Interviewer: The target is BTB and MATH domain-containing protein 42 from Ditylenchus destructor, possibly just one domain: MLEYMYSGVVKNEVMEELAPNLLPLADKYIVISLKEMCEIFLASKLTTANVLEAAMFADRYSAAKLKKACINRFAIDGRAILQSREWEDLKIKDKDFANELLELMINDQPNFGDM

The starting binder is a nanobody: QVKLEESGGGLVQAGGSLRLSCAASGRTDIINMMGWFRQTPGKERELVAAIIFIGSITHYADSVKGRFTISRDNAKSTVYLQMNSLKPEDTAVYYCAALDMAKSKLYWGPGTQVTVSS

In silico complex, binder last:
């Protein structure tokens, strides 16, 4: 044991034992960072034209920060989005998700004075 | 399951170039993002470059910006890392990684050695 510490070099055997314990924690941090990077970038590119596709992506991949950004965009552009061809297509393709978006938009709408 | 396989590593002189490839197989439809990490002994893996599949959005570590380019062949589920102007400090094992965001699961390749001699 102490032979490794005296040499100032961590022996491969010690690194092998530590590496299995460190890898699951390292993976957790990497996943969090990559997912956040993806969500931040996609949220920064939201438009009236793409917000429905982004919301479907966020729901499918459990991207909660992106989903919240999409709901906030609905609060800004809601009338235009609800009148769009993309909205009519979503209602046909996935009625339950369309209803969920409507409920979230109403419950989180800033115009009702709730933060 | 997702399986990743890297290729293209090797020995190159400083100032030279290498192109790494990572082929994904299996359930590739669940992957949202791929990238390259590198690791030297005794240190943590560091992100080198990543590509987000939707929108083909790329990200680079500051140490490789302008020298490395990540790209994707959509038809073949393959990502590439073009490494130009290589420096001895780029010497590392390079790992391909793929992310399933829905399950928060990260898949790793076995790694490929890149050695840049002075």
């Amino acid at each position: 044991m102490l032979e490794y510490m005296y040499s100032g070099v961590v022996k491969n055997e010690v690194m092998e034992e530590l590496a299995p314990n460190l890898l699951p924690l390292a993976d957790k941090y990497i996943v969090i960072s990559l997912k956040e990077m993806c969500e931040i970038f996609l949220a920064s590119k939201l438009t009236t034209a793409n917000v429905l596709e982004a919301a479907m992506f966020a729901d499918r991949y459990s991207a909660a920060k992106l989903k919240k950004a999409c709901i906030n965009r609905f609060a800004i552009d809601g009338r235009a989005i609800l009148q769009s061809r993309e909205w009519e297509d979503l209602k046909i393709k996935d009625k339950d998700f369309a209803n969920e978006l409507l409920e979230l938009m109403i419950n989180d709408q800033p115009n009702f004075g709730d933060m | 399951q997702v399986k990743l396989e890297e290729s293209g590593g090797g020995l190159v002189q400083a100032g030279g170039s290498l192109r790494l490839s990572c082929a994904a197989s299996g359930r590739t439809d669940i992957i949202n993002m791929m990238g390259w990490f590198r690791q030297t002994p005794g240190k943590e893996r560091e992100l080198v470059a990543a590509i987000i599949f939707i929108g083909s959005i790329t990200h680079y570590a500051d140490s490789v910006k302008g020298r490395f380019t990540i790209s994707r062949d959509n038809a073949k589920s393959t990502v590439y890392l073009q490494m130009n102007s290589l420096k001895p400090e780029d010497t590392a094992v390079y790992y391909c990684a793929a992310l399933d965001m829905a399950k928060s699961k990260l898949y790793w390749g076995p790694g490929t050695q890149v050695t840049v001699s002075s």

How does it sit?

Designer: It lies against the target's helices. Numbering each chain sequentially, its CDR1 meets target L34, M37 and Y61, while CDR2 covers M37, C38, F41, L42 and F57. CDR3 stretches from target I30 to Y61. Framework F37 and W108 rest on target I30, and W108 hydrogen-bonds to target D27. All structures and binding effects here are computed, not measured.

Interviewer: What does the first step, S104->L, do?

Designer: This CDR3 serine grazes target V31 and K35. With leucine, predicted binding is weaker. No reliable pose emerges; perhaps the larger side chain lacks room.

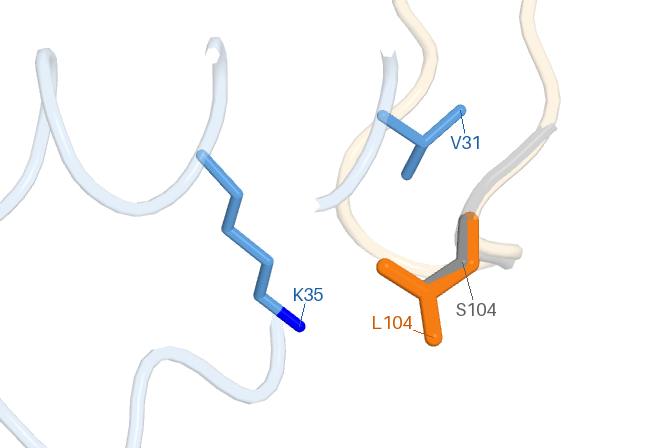
S104->L overlaid on the earlier pose, with the old side chain gray, the new orange, and target V31 and K35 blue. Throughout, dashed lines are the polar contacts of just the one model drawn; some don't hold up in repeat predictions, and the text doesn't count them.

Interviewer: And I52->R in CDR2?

Designer: The isoleucine rests against target C38. Arginine is predicted to weaken binding greatly. Its placement is uncertain, but a long, charged side chain probably suits this nonpolar patch poorly.

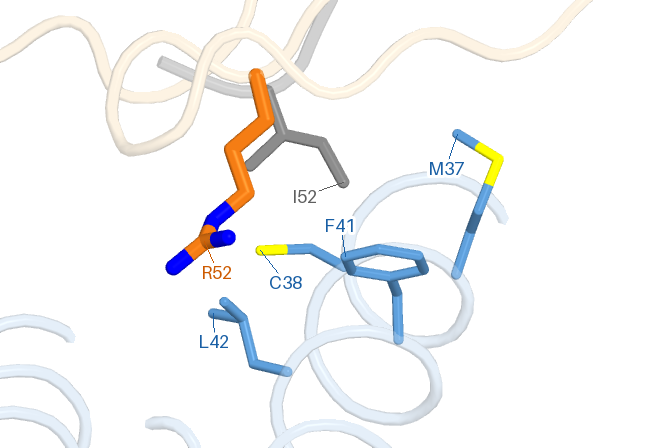
I52->R overlaid on the earlier pose, with target M37, C38, F41 and L42.

Interviewer: What about A50->L?

Designer: This CDR2 alanine only brushes target M37. Predicted binding is stronger, so this becomes the template, the design later mutations build on. Leucine reaches target L34, and binder M33 gains contact with target C38. The added hydrocarbon likely fills spare space.

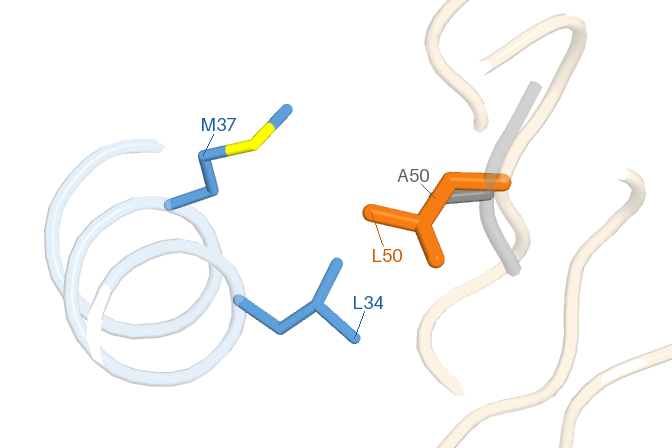
A50->L beside target L34 and M37.

Interviewer: How does N32->R fare?

Designer: This CDR1 asparagine lightly contacts target F57 and Y61. Predicted binding is far weaker, with no dependable pose. Arginine may be too long to fit beside those rings.

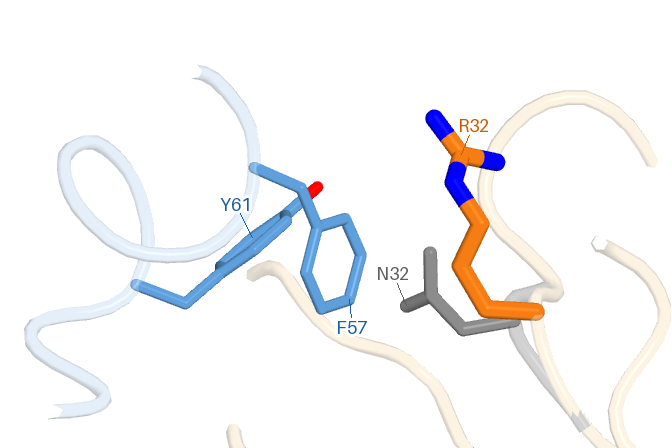
N32->R overlaid on the earlier pose, with target F57 and Y61.

Interviewer: And L50->R?

Designer: The template's leucine leans on target L34. The swap is predicted to weaken binding sharply. The pose is unresolved, but burying a charge among nonpolar residues is probably costly.

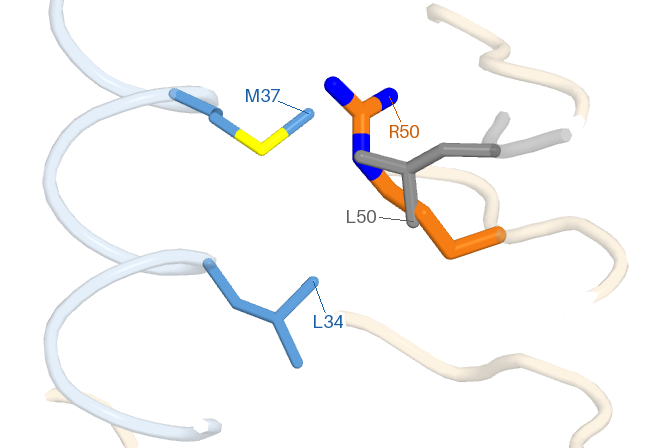
L50->R beside target L34 and M37.

Interviewer: What happens with L106->H?

Designer: This CDR3 leucine covers target D27, I30 and V31. Histidine makes predicted binding much weaker and leaves the pose uncertain. A polar ring likely matches those two aliphatic residues less well.

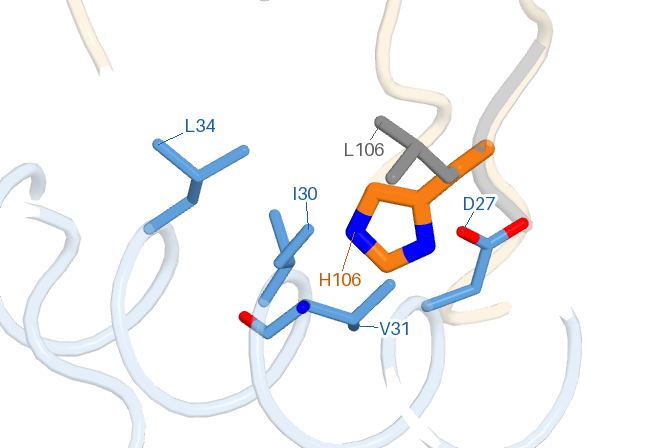
L106->H overlaid on the earlier pose, with target D27, I30, V31 and L34.

Interviewer: And A102->L, also in CDR3?

Designer: Alanine sits against target Y61. Predicted binding is far weaker, without a trustworthy pose. The space beside that ring may hold little more than a methyl group.

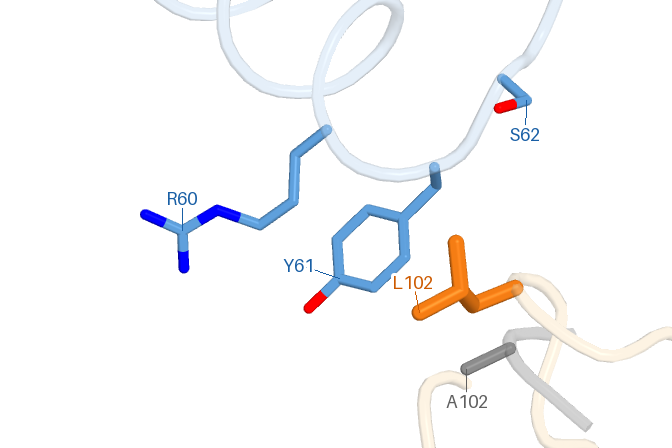
A102->L beside target R60, Y61 and S62.

Interviewer: What does I57->T do?

Designer: This CDR2 isoleucine lies on target F41, L42 and K45. Predicted binding is about the same, and the template keeps isoleucine. Threonine only skims those residues, so the contacts alone don't explain the tolerance.

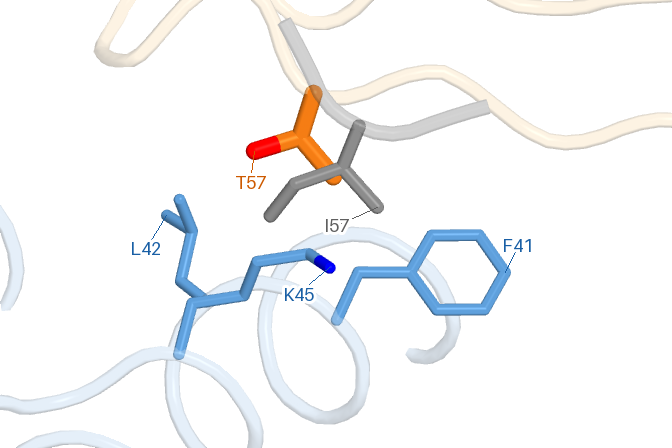
I57->T beside target F41, L42 and K45.

Interviewer: How about S104->T?

Designer: In the current template, the serine hydrogen-bonds to target K35. Threonine is predicted to weaken binding, and gives no reliable pose. It keeps a hydroxyl, so, as with leucine, extra bulk may be the trouble.

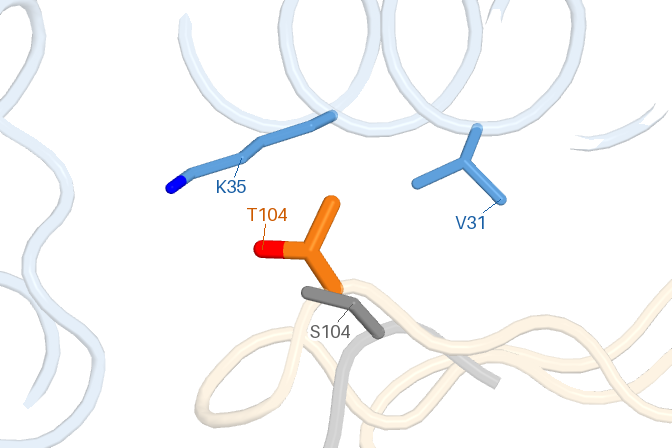
S104->T beside target V31 and K35.

Interviewer: And N32->S?

Designer: The asparagine still just grazes target F57 and Y61. With serine, predicted binding is much weaker and the pose unclear. Such light contacts don't explain that. Since arginine also loses, asparagine may help shape CDR1.

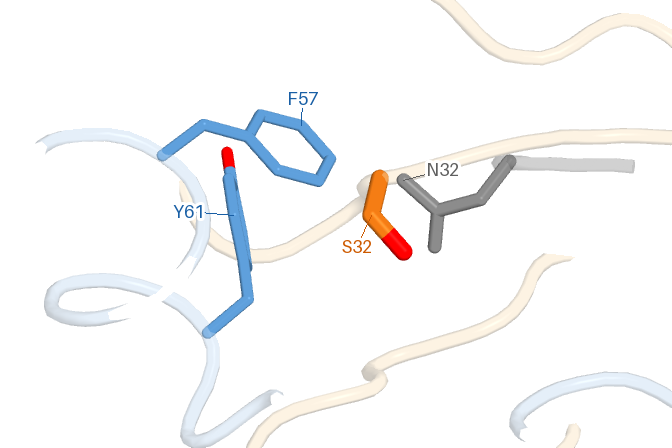
N32->S beside target F57 and Y61.

Interviewer: What about L99->I?

Designer: This CDR3 leucine touches target V31 and L34. Predicted binding is weaker. Isoleucine retains only L34, the pose shifts, and binder S104 loses its hydrogen bond to target K35. Branching nearer the backbone may displace the loop.

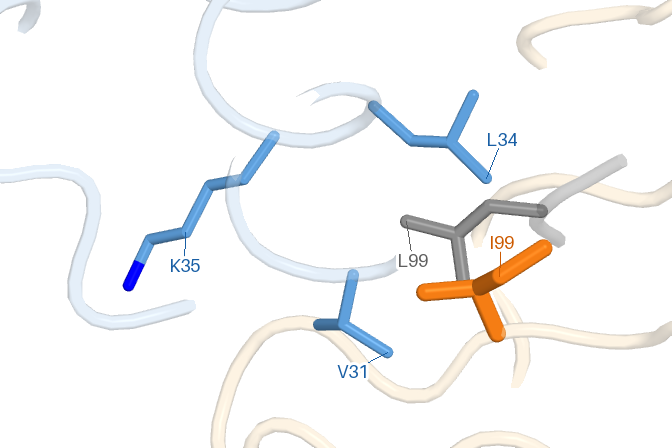
L99->I beside target V31, L34 and K35.

Interviewer: How does M101->F turn out?

Designer: This CDR3 methionine nestles among target K35, C38, F57 and Y61. Phenylalanine is predicted to weaken binding greatly. No clear pose results; a rigid ring probably cannot follow methionine's flexible path.

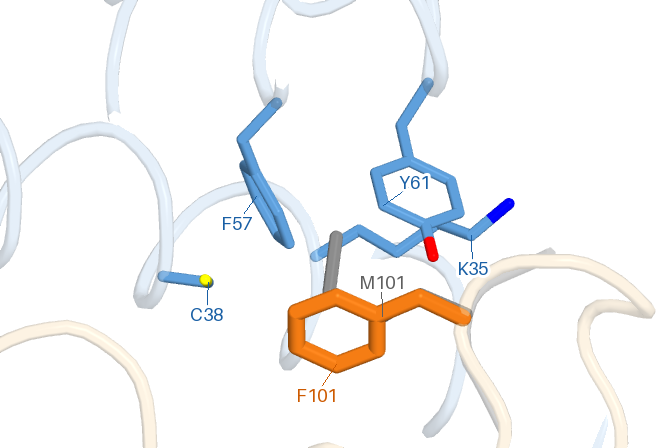
M101->F overlaid on the earlier pose, with target K35, C38, F57 and Y61.

Interviewer: And M33->W in CDR1?

Designer: Methionine here contacts target L34 and C38. Predicted binding becomes far weaker, and the complex cannot be placed reliably. Tryptophan is likely too bulky against this helix.

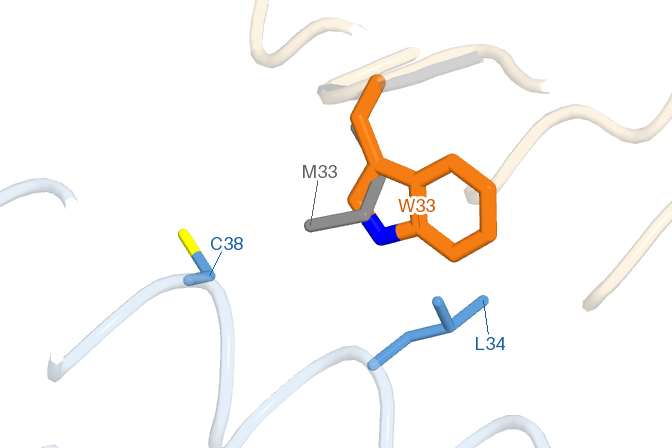
M33->W overlaid on the earlier pose, with target L34 and C38.

Interviewer: What does A102->M do?

Designer: It replaces the alanine against target Y61. Predicted binding is much weaker, with no settled pose. Flexible methionine loses as branched leucine does, which suggests a size limit.

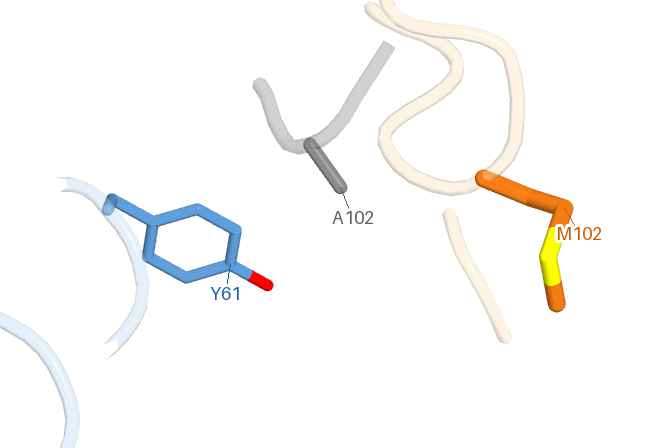
A102->M overlaid on the earlier pose, with target Y61.

Interviewer: And I52->T?

Designer: The isoleucine now spans target C38, F41 and L42. Threonine is predicted to weaken binding. It merely brushes C38; elsewhere, binder N32 gains target F57 and binder L106 loses target D27. Taken with arginine, this suggests the position needs nonpolar bulk.

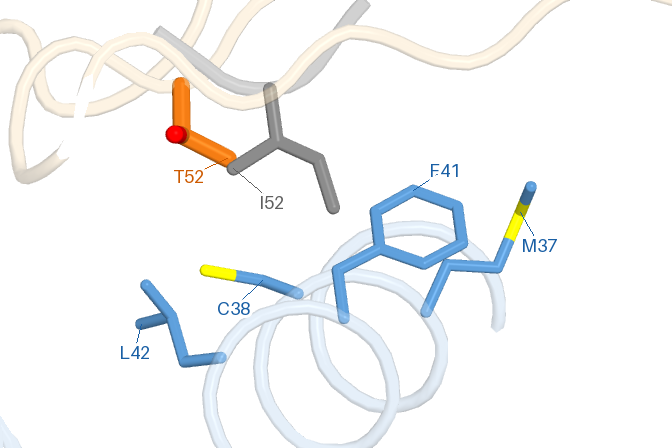
I52->T beside target M37, C38, F41 and L42.

Interviewer: What about L50->Q?

Designer: Leucine supplies contact with target L34. Glutamine leaves predicted binding far weaker and the pose in doubt. Its size is similar, so polarity is the likely problem, consistent with arginine here.

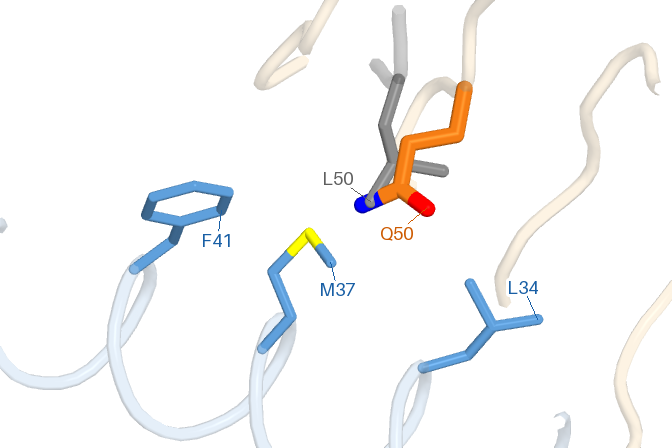
L50->Q beside target L34, M37 and F41.

Interviewer: How does I54->L fare?

Designer: This CDR2 isoleucine rests on target L42 and F57. Leucine is predicted to strengthen binding and joins the template. It keeps both contacts and adds target E53, while binder N32 gains target F57 and binder L106 loses target D27. Moving the branch outward may improve the fit.

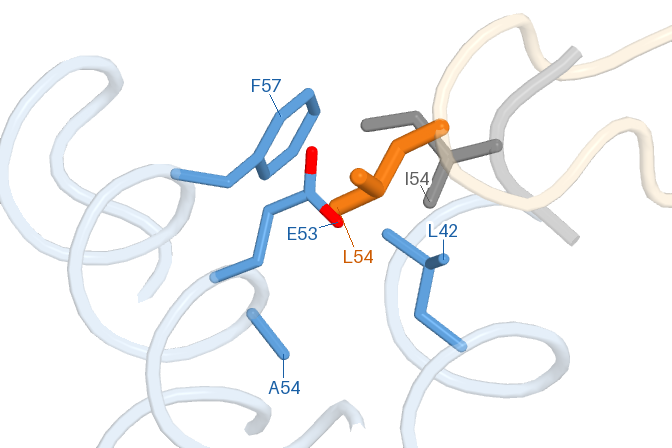
I54->L beside target L42, E53, A54 and F57.

Interviewer: And G55->W?

Designer: This CDR2 glycine has no consistent contact with the target. Predicted binding is stronger, and the template takes the mutation. Tryptophan lies against target L42, K45, N50 and A54 and hydrogen-bonds to E53, so the gain probably comes from covering unused surface. Binder D29 also gains a backbone hydrogen bond to target R60. Binder L50 trades target L34 for M37, and binder M101 trades target F57 for A63.

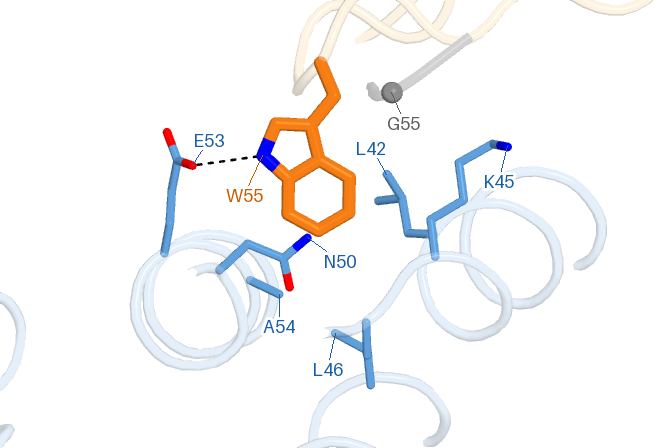
G55->W beside target L42, K45, L46, N50, E53 and A54.

Interviewer: Which design is best overall?

Designer: The one carrying A50->L/I54->L/G55->W. Its predicted binding is far stronger than the starting design's, and its interface is modelled with confidence. Its sequence is: QVKLEESGGGLVQAGGSLRLSCAASGRTDIINMMGWFRQTPGKERELVALIIFLWSITHYADSVKGRFTISRDNAKSTVYLQMNSLKPEDTAVYYCAALDMAKSKLYWGPGTQVTVSS

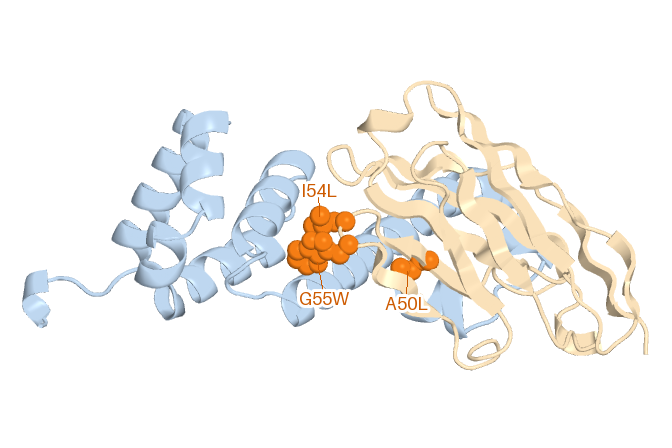
The final complex, target pale blue and binder pale orange, with the A50->L/I54->L/G55->W side chains as orange spheres.

Interviewer: So what does this target want from a binder?

Designer: The predictions favor a closely fitted nonpolar face over target I30, V31, L34, M37, C38, F41 and L42. In the binder's CDR2, that means leucine at 50 and 54, isoleucine at 52, and tryptophan at 55, which offers both a broad ring and a hydrogen bond. Position 57 tolerates threonine.

Elsewhere on the binder, they favor keeping N32, flexible methionines at 33 and 101, leucines at 99 and 106, and small residues at 102 and 104: alanine against target Y61, serine by target K35. Framework F37 and W108 also contact the target, though no mutation tests them.

They argue against charged or polar replacements at binder 50, 52 and 106, aromatic rings at 33 and 101, and added bulk at 102 and 104. Even the branch point appears to matter, with leucine preferred over isoleucine at both 54 and 99.